The target is a response regulatory domain-containing protein.

Target sequence: MRRLMIADGSDVVRKVGKRILSGMGFLVSEAASSLDALVRCEAELPNILIVDAGLEGALDLIGNIRRLPEGASVKIYYCVVEADLRKMMAGKRAGADDFLLKPFDRKILTNVFASQSMAA

Starting nanobody, numbered sequentially along the chain: EVQLVESGGGLVQPGGSLTLSCAASGFTFSIFIMAWYRQAPGKKRELVAAVLPNGKTDYMDSVKGRFTISRDNAKNSVYLQMNSLRAEDTAVYYCAALKMANLAREYWGQGTLVTVSS

Structure prediction before any mutation:
Amino acid sequence: MRRLMIADGSDVVRKVGKRILSGMGFLVSEAASSLDALVRCEAELPNILIVDAGLEGALDLIGNIRRLPEGASVKIYYCVVEADLRKMMAGKRAGADDFLLKPFDRKILTNVFASQSMAA
Amino acid sequence: EVQLVESGGGLVQPGGSLTLSCAASGFTFSIFIMAWYRQAPGKKRELVAAVLPNGKTDYMDSVKGRFTISRDNAKNSVYLQMNSLRAEDTAVYYCAALKMANLAREYWGQGTLVTVSS
């Protein structure tokens, strides 16, 4: 079962995302702040990390995870409210692999993540 | 039954020091991330400092250099040494045990009040 972490300051976004992604077969963990996410990633890396761009220190979090042992293996999605070119380029420079636009729902999350939940 | 019991809170002047302690029981202490969170009136609970099972520590930026977290696995205890205290450090401080390998329940203490006031 693949591990996925949602790092987002919104309780609603994390709980909705957790419910949907767990239903696809992911083992989902939550972090309410960049520091929470880093501490948990230092202890156990997820396979997939979704980082909200609105988190304080979000770019530093991405960079710090990439510097961890095996941190290059984490697939990092930088989550933005709008297709803001400057934010997306900053996320890419920090080490994000891909992007996710808010708001997202079951259809969007299924389209992005359904093929990634299975490993056999 | 899991228990996390905080102590050491109180009233202190700006620039002063306090040591918070958390005594843990009812779980395998050595494999948990131990952490201190705080919650000021009207604010969300925030992570202040954490110490991993391997001894690595992490701190929020505003407390770096002033606060030191440590753990004693033999005594099932975690500590927060708080120096150079400021008014903005006023909060209820919570001890927490965060599980690494399982998303099952995390454990929380009842909290200890720290007031920094002249």
């Amino acid at each position: 079962m693949r591990r996925l972490m949602i790092a987002d300051g919104s309780d609603v976004v994390r709980k909705v995302g957790k419910r949907i992604l767990s239903g696809m077969g992911f083992l989902v963990s939550e972090a309410a702040s960049s520091l929470d996410a880093l501490v948990r990633c230092e202890a156990e890396l997820p396979n997939i990390l979704i980082v909200d761009a609105g988190l304080e220190g979000a770019l530093d979090l991405i960079g710090n995870i990439r510097r961890l042992p095996e941190g290059a293996s984490v697939k990092i999605y930088y989550c933005v409210v709008e297709a803001d070119l400057r934010k997306m380029m900053a996320g890419k420079r920090a080490g994000a692999d891909d992007f996710l636009l808010k708001p997202f729902d079951r259809k969007i999350l299924t389209n992005v993540f359904a093929s990634q939940s299975m490993a056999a | 039954e899991v228990q996390l019991v905080e102590s050491g809170g109180g009233l202190v002047q700006p620039g002063g020091s306090l040591t918070l302690s958390c005594a843990a029981s009812g779980f395998t202490f050595s494999i948990f991330i131990m952490a201190w969170y705080r919650q000021a009136p009207g604010k969300k609970r925030e992570l202040v400092a954490a110490v991993l099972p391997n001894g690595k520590t992490d701190y929020m930026d505003s407390v770096k250099g002033r606060f030191t977290i440590s753990r004693d696995n033999a005594k099932n205890s975690v500590y927060l040494q708080m120096n150079s205290l400021r008014a903005e450090d006023t909060a209820v401080y919570y001890c927490a045990a965060l599980k690494m390998a399982n998303l099952a329940r995390e454990y929380w203490g009842q909290g200890t009040l720290v007031t920094v006031s002249s």

All structures and binding effects here are model predictions, and experiments might show something different.

The first step, A50G in the nanobody's CDR2, scores below the starting design. A50 rests its methyl group against V39 on a target helix, and with glycine there the model cannot place the binder with confidence. Losing that small hydrophobic contact, or loosening the backbone, could be responsible. The starting design remains the incumbent, the best so far and the one on which the next step is built.

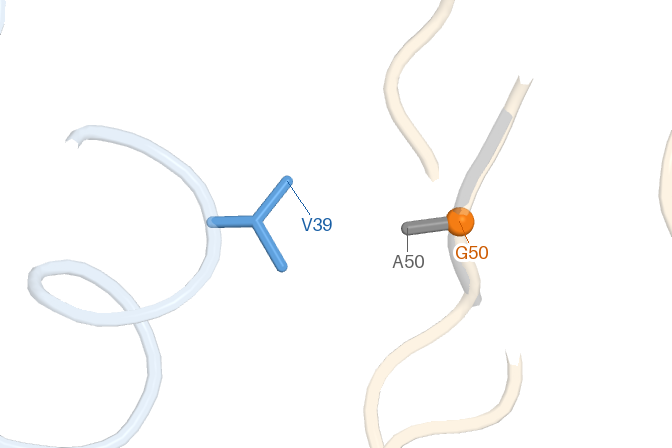
A50G overlaid on the earlier pose, with the old side chain in gray, the new residue in orange and target V39 in blue. Here and below, any dashes link polar atoms that lie close in one sampled model; the discussion ignores those that don't recur across predictions.

L52F+D58G, both in CDR2, also scores below the incumbent. L52 lies against target E42 and A43, while D58 touches target V39 and holds its negative charge close to that of E42. The variant has no reliable pose. Removing the acid might be expected to help, but any benefit seems outweighed by the larger ring at 52, the missing side chain at 58, or both.

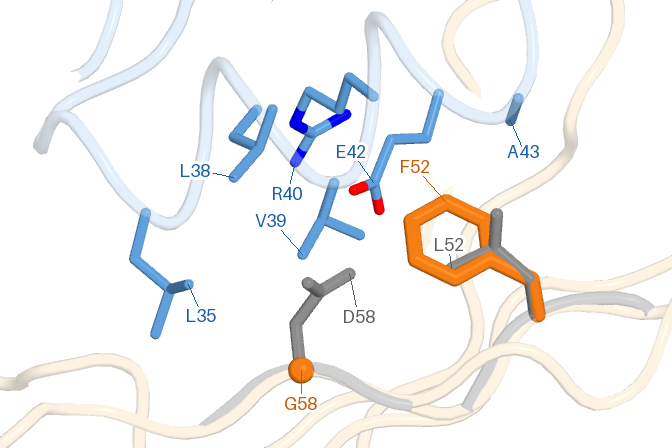
L52F+D58G on the earlier pose, beside target V39, E42 and A43.

Back at position 50, A50M scores below the incumbent. Methionine puts a long, flexible chain where alanine meets target V39, and no convincing complex emerges. Since both a smaller and a larger residue fare worse, the space here may be about the size of a methyl group.

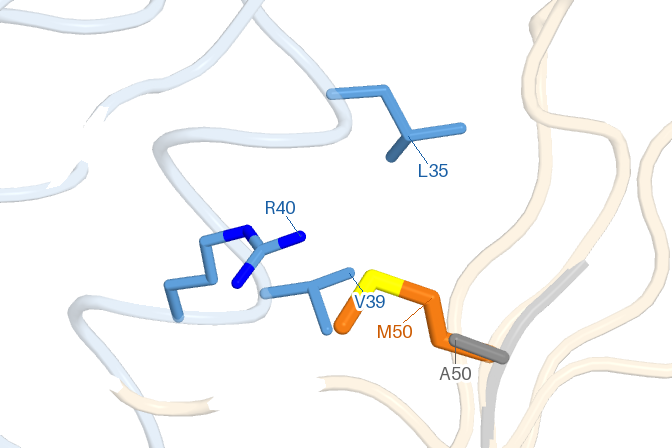
A50M on the earlier pose, with target L35, V39 and R40.

L52Y+A101S pairs a CDR2 substitution with one in CDR3, and it scores below the incumbent. The leucine that sits against target E42 and A43 becomes a bulky phenol, and an alanine that only grazes target E44 gains a hydroxyl. The new contacts are uncertain. Crowding at 52 is a plausible cause, although the serine cannot be ruled out.

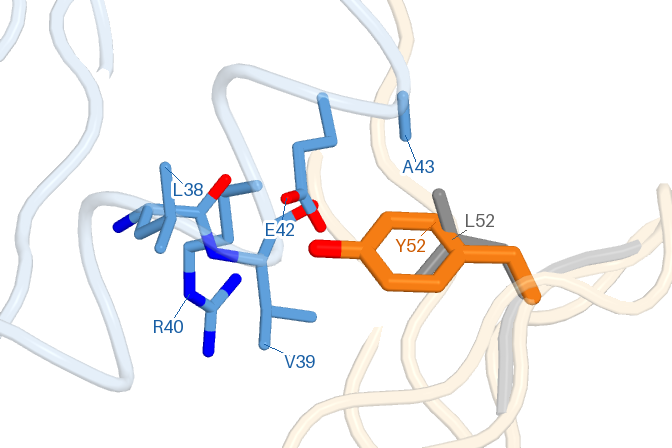
L52Y superimposed on the earlier pose, near target V39, E42 and A43.

E106Q, in CDR3, scores below the incumbent. E106 forms a salt bridge with target R40. Glutamine has nearly the same shape and can still hydrogen-bond, but it carries no charge, and the variant finds no settled position on the target. That so conservative a substitution costs something suggests that the charge itself matters.

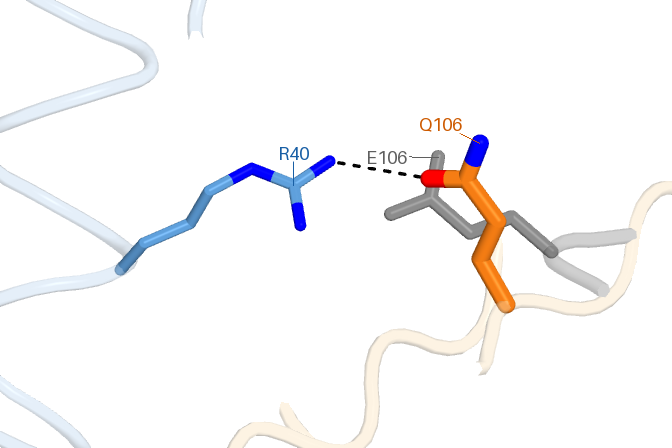
E106Q and target R40.

With L98V, also in CDR3, the design scores below the incumbent. L98 only brushes target R40, so its contacts do little to explain why the valine variant lacks a dependable pose. Valine is shorter and branches closer to the backbone, which might alter how the base of the loop is supported.

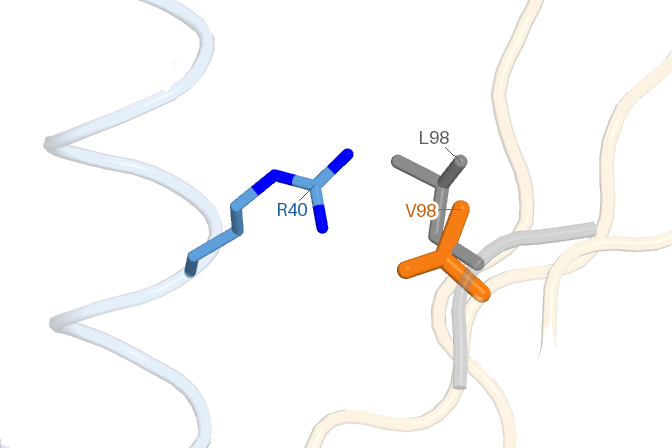
L98V next to target R40.

The next step, Y59I+E106I, scores below the incumbent. Y59 in CDR2 makes only glancing contact with target L35, whereas E106 supplies the charge that pairs with target R40. Isoleucine cannot form that salt bridge, and the model leaves the complex unresolved. The result agrees with E106Q, though replacing the tyrosine may carry its own cost.

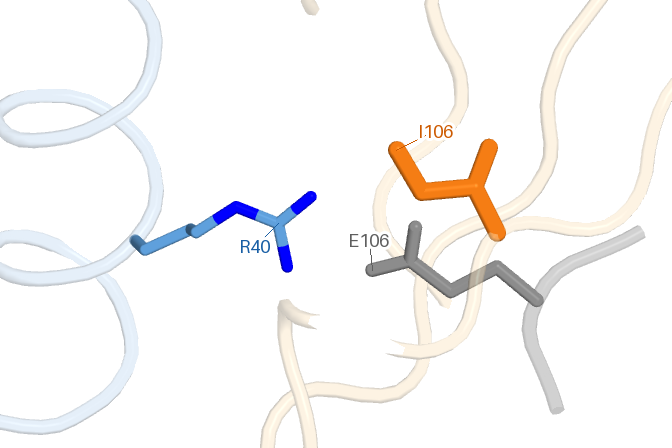
E106I placed on the earlier pose, with target R40.

M100Y+A101E changes two neighbors in CDR3 and scores below the incumbent. M100 leans on target A43 at the end of the helix, and A101 is just within reach of target E44 in the loop that follows. Without a trustworthy pose, the explanation is tentative: the new glutamate may repel E44, or the rigid tyrosine may fit poorly where methionine can bend.

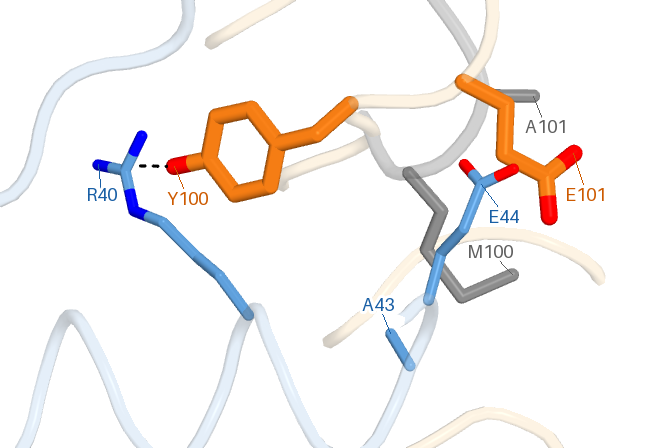
M100Y+A101E with target R40, A43 and E44.

L98D scores below the incumbent. An acid might seem a natural partner for target R40, which the leucine lightly touches, yet the prediction offers no clear binding arrangement. Taken with L98V, this hints that leucine's length and hydrophobic shape are useful here. A nearby opposite charge does not guarantee a salt bridge.

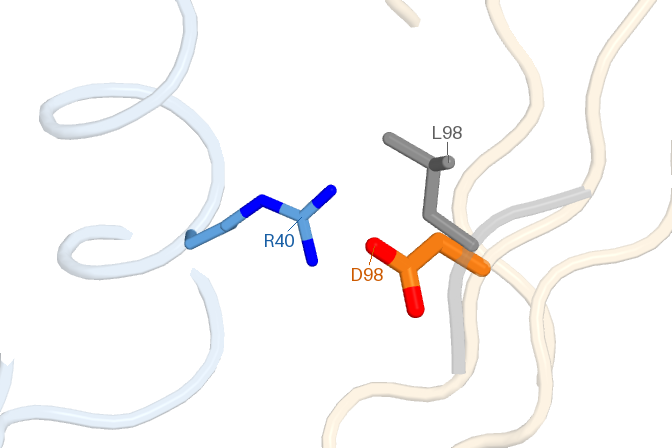
L98D on the earlier pose, alongside target R40.

D58F, in CDR2, scores above the incumbent and takes its place. Aspartate touches target V39 but sits close to the like-charged E42. Phenylalanine spreads across target L35, L38 and V39 and also lies against E42. The gain probably has two sources: the ring covers a hydrophobic patch on the helix, and a repulsion between acids disappears. The earlier glycine also removed the charge, but it had no side chain to cover the patch and came together with L52F.

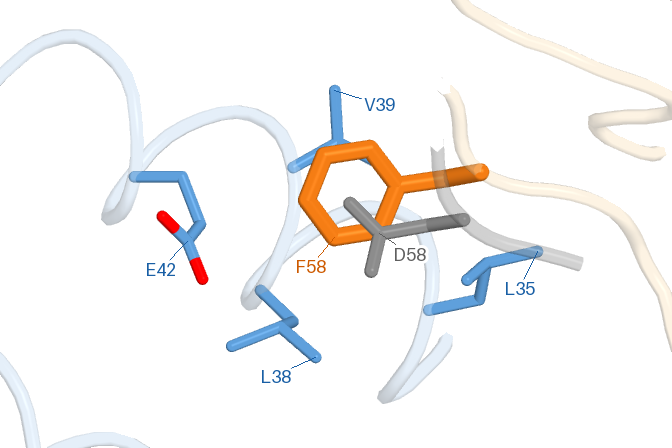
D58F with target L35, L38, V39 and E42.

Built on this new incumbent, L52F+F58Q scores far below it. Polar glutamine replaces the ring that covers target L35, L38 and V39, while a ring appears at 52, where leucine meets target E42 and A43. The model can no longer position the binder reliably. Either substitution could be harmful, and an aromatic residue at 52 apparently does not stand in for one at 58.

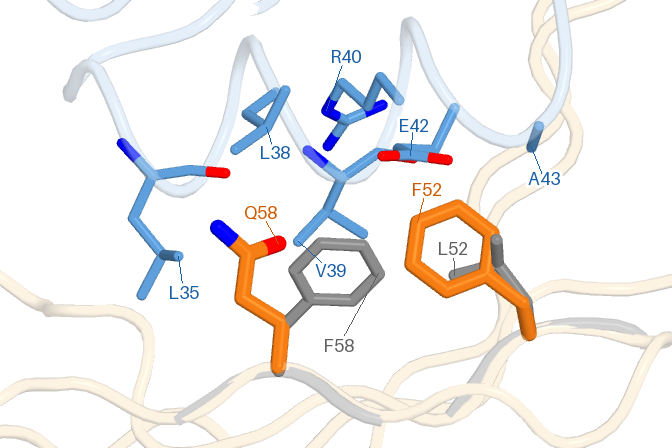
L52F+F58Q overlaid on the earlier pose, with target L35, L38, V39, E42 and A43.

M100K scores above the incumbent and is carried forward with F58. In the F58 background, M100 lies against target R40 and E44, whereas the lysine only skims E44. The design thus improves while direct contact shrinks, so packing does not explain the result. One possibility is longer-range attraction between the positive lysine and the target's acidic E42 and E44.

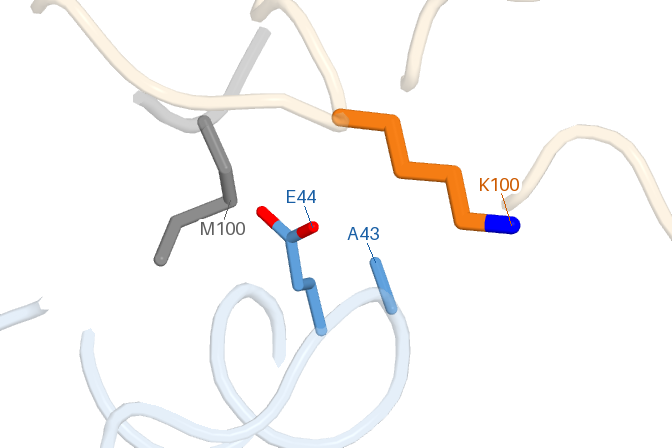
M100K near target A43 and E44, with the old binder laid onto the new pose.

F58Q+K100M scores far below the incumbent. Q58 keeps contact with target V39 and E42 and adds a hydrogen bond to E42, but it no longer reaches L35 or L38. The restored methionine returns to target R40 and E44, and binder L52 regains its contact with target A43. Those additions do not make up the difference. Reversing the helpful lysine probably accounts for part of the drop, and uncovering the target's two leucines may account for more.

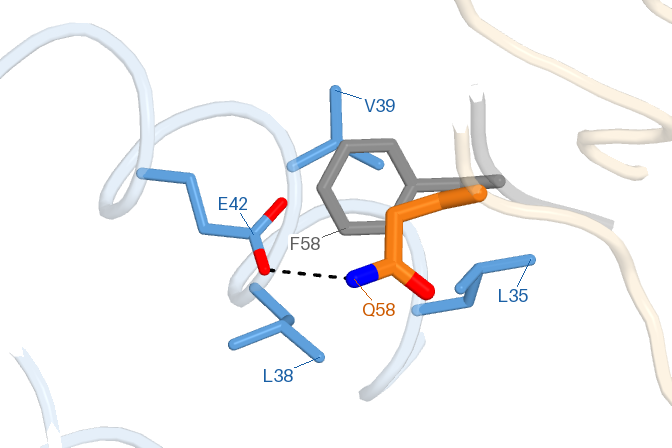
F58Q beside target L35, L38, V39 and E42.

L52W+A101Y introduces two large aromatic residues, and the pair scores far below the incumbent. Beforehand, L52 rests on target E42 and A101 hardly reaches target E44. Afterward, there is no credible pose to inspect. Every variant with a ring at 52 has now lost ground, which suggests limited room there, although each also carried a second substitution.

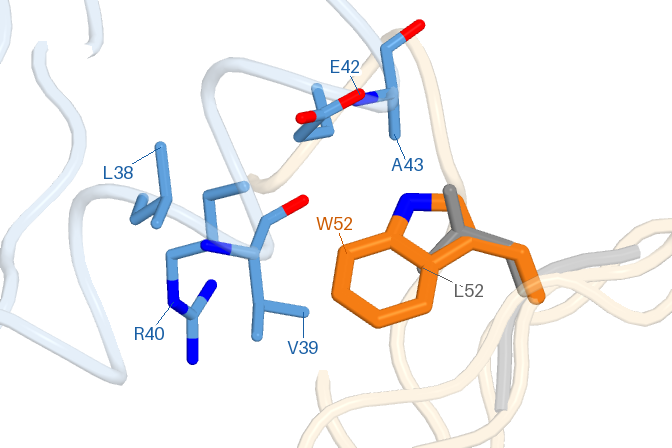
L52W on the earlier pose, near target V39, E42 and A43.

A101K+R105E, both in CDR3, scores above the incumbent, and both substitutions are kept. In place of alanine's faint contact with target E44, K101 makes a backbone-to-backbone hydrogen bond with target A43. Position 105 has no steady target contact before or after. Elsewhere, binder I33 gains contact with target E42, and the framework's Y37 settles against target D36 and hydrogen-bonds to R40, while binder K56 loses its packing against E42.

A backbone hydrogen bond does not require a lysine side chain, so the pair may work by reshaping CDR3 and adjusting how the whole nanobody sits. Neither substitution can take the credit alone.

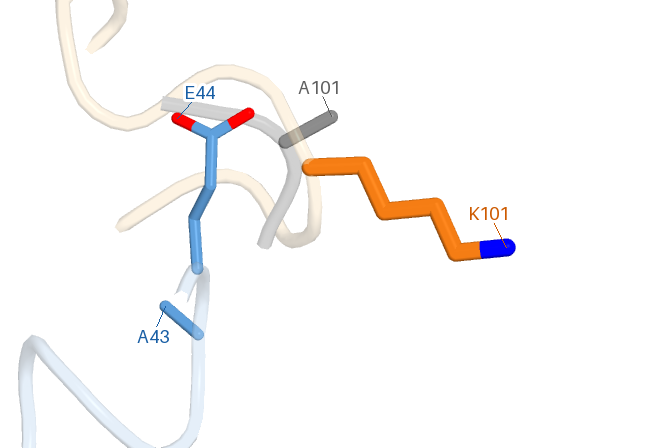
A101K with target A43 and E44, the old binder superimposed on the new pose.

F58H+L103Y scores below the incumbent. Histidine touches the same target residues as phenylalanine and adds a hydrogen bond to E42. In CDR3, L103 by now nestles against target R40, A43 and E44. Tyrosine keeps the E44 contact and the backbone hydrogen bond to it, but trades R40 and A43 for target R3, L27, V28 and S29. Binder N102 picks up contacts with target L27 and E44, while the backbone bond between K101 and target A43 is lost.

A wider set of contacts is not necessarily a better one. The more polar histidine may suit the hydrophobic patch less well, or tyrosine may draw CDR3 away from the end of the helix.

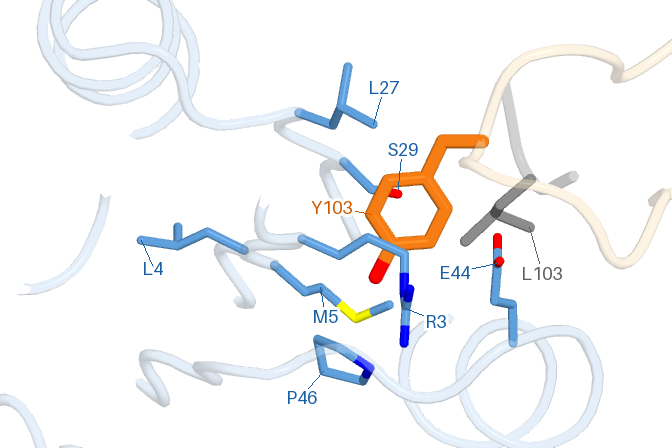
L103Y among target R3, L27, S29 and E44.

The best design overall carries D58F+M100K+A101K+R105E. It scores far above the starting nanobody, and its interface is predicted with confidence.

Final sequence: EVQLVESGGGLVQPGGSLTLSCAASGFTFSIFIMAWYRQAPGKKRELVAAVLPNGKTFYMDSVKGRFTISRDNAKNSVYLQMNSLRAEDTAVYYCAALKKKNLAEEYWGQGTLVTVSS

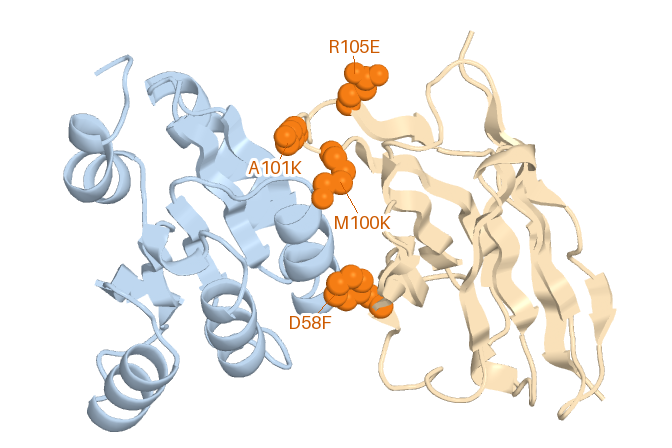
The final complex, with the target in pale blue, the binder in pale orange and the side chains of D58F+M100K+A101K+R105E as orange spheres.

The predictions favor a binder that covers the target's helical face from L35 to A43 and complements the charges around it. At binder position 58, phenylalanine is the best residue tried, spanning target L35, L38, V39 and E42. Beside it, framework L47 and a small A50 also cover target V39, while I33 and a moderately sized L52 meet target E42.

Around that core, the favored design pairs an acid at 106 with target R40 and a lysine at 56 with target E42, and its Y37 hydrogen-bonds to target D36 and R40. Of these three positions, only 106 is tested by substitution. In CDR3, the predictions favor leucine at 98 and lysine at 100, which in the final complex touches target A43 and hydrogen-bonds to the backbone of E42. K101 and E105 are favored as a pair, with L103 retained against the end of the helix.

The clearest things to avoid are shrinking or enlarging A50, neutralizing E106, putting valine or aspartate at 98, and leaving an acid at 58 beside target E42. Aromatic residues at 52, 100, 101 or 103, and glycine, glutamine or histidine at 58, also appear only in designs that score below their incumbent, though always alongside another substitution. Throughout, predicted binding seems to depend more on a covered hydrophobic patch and well-matched charges than on an extra hydrogen bond at position 58.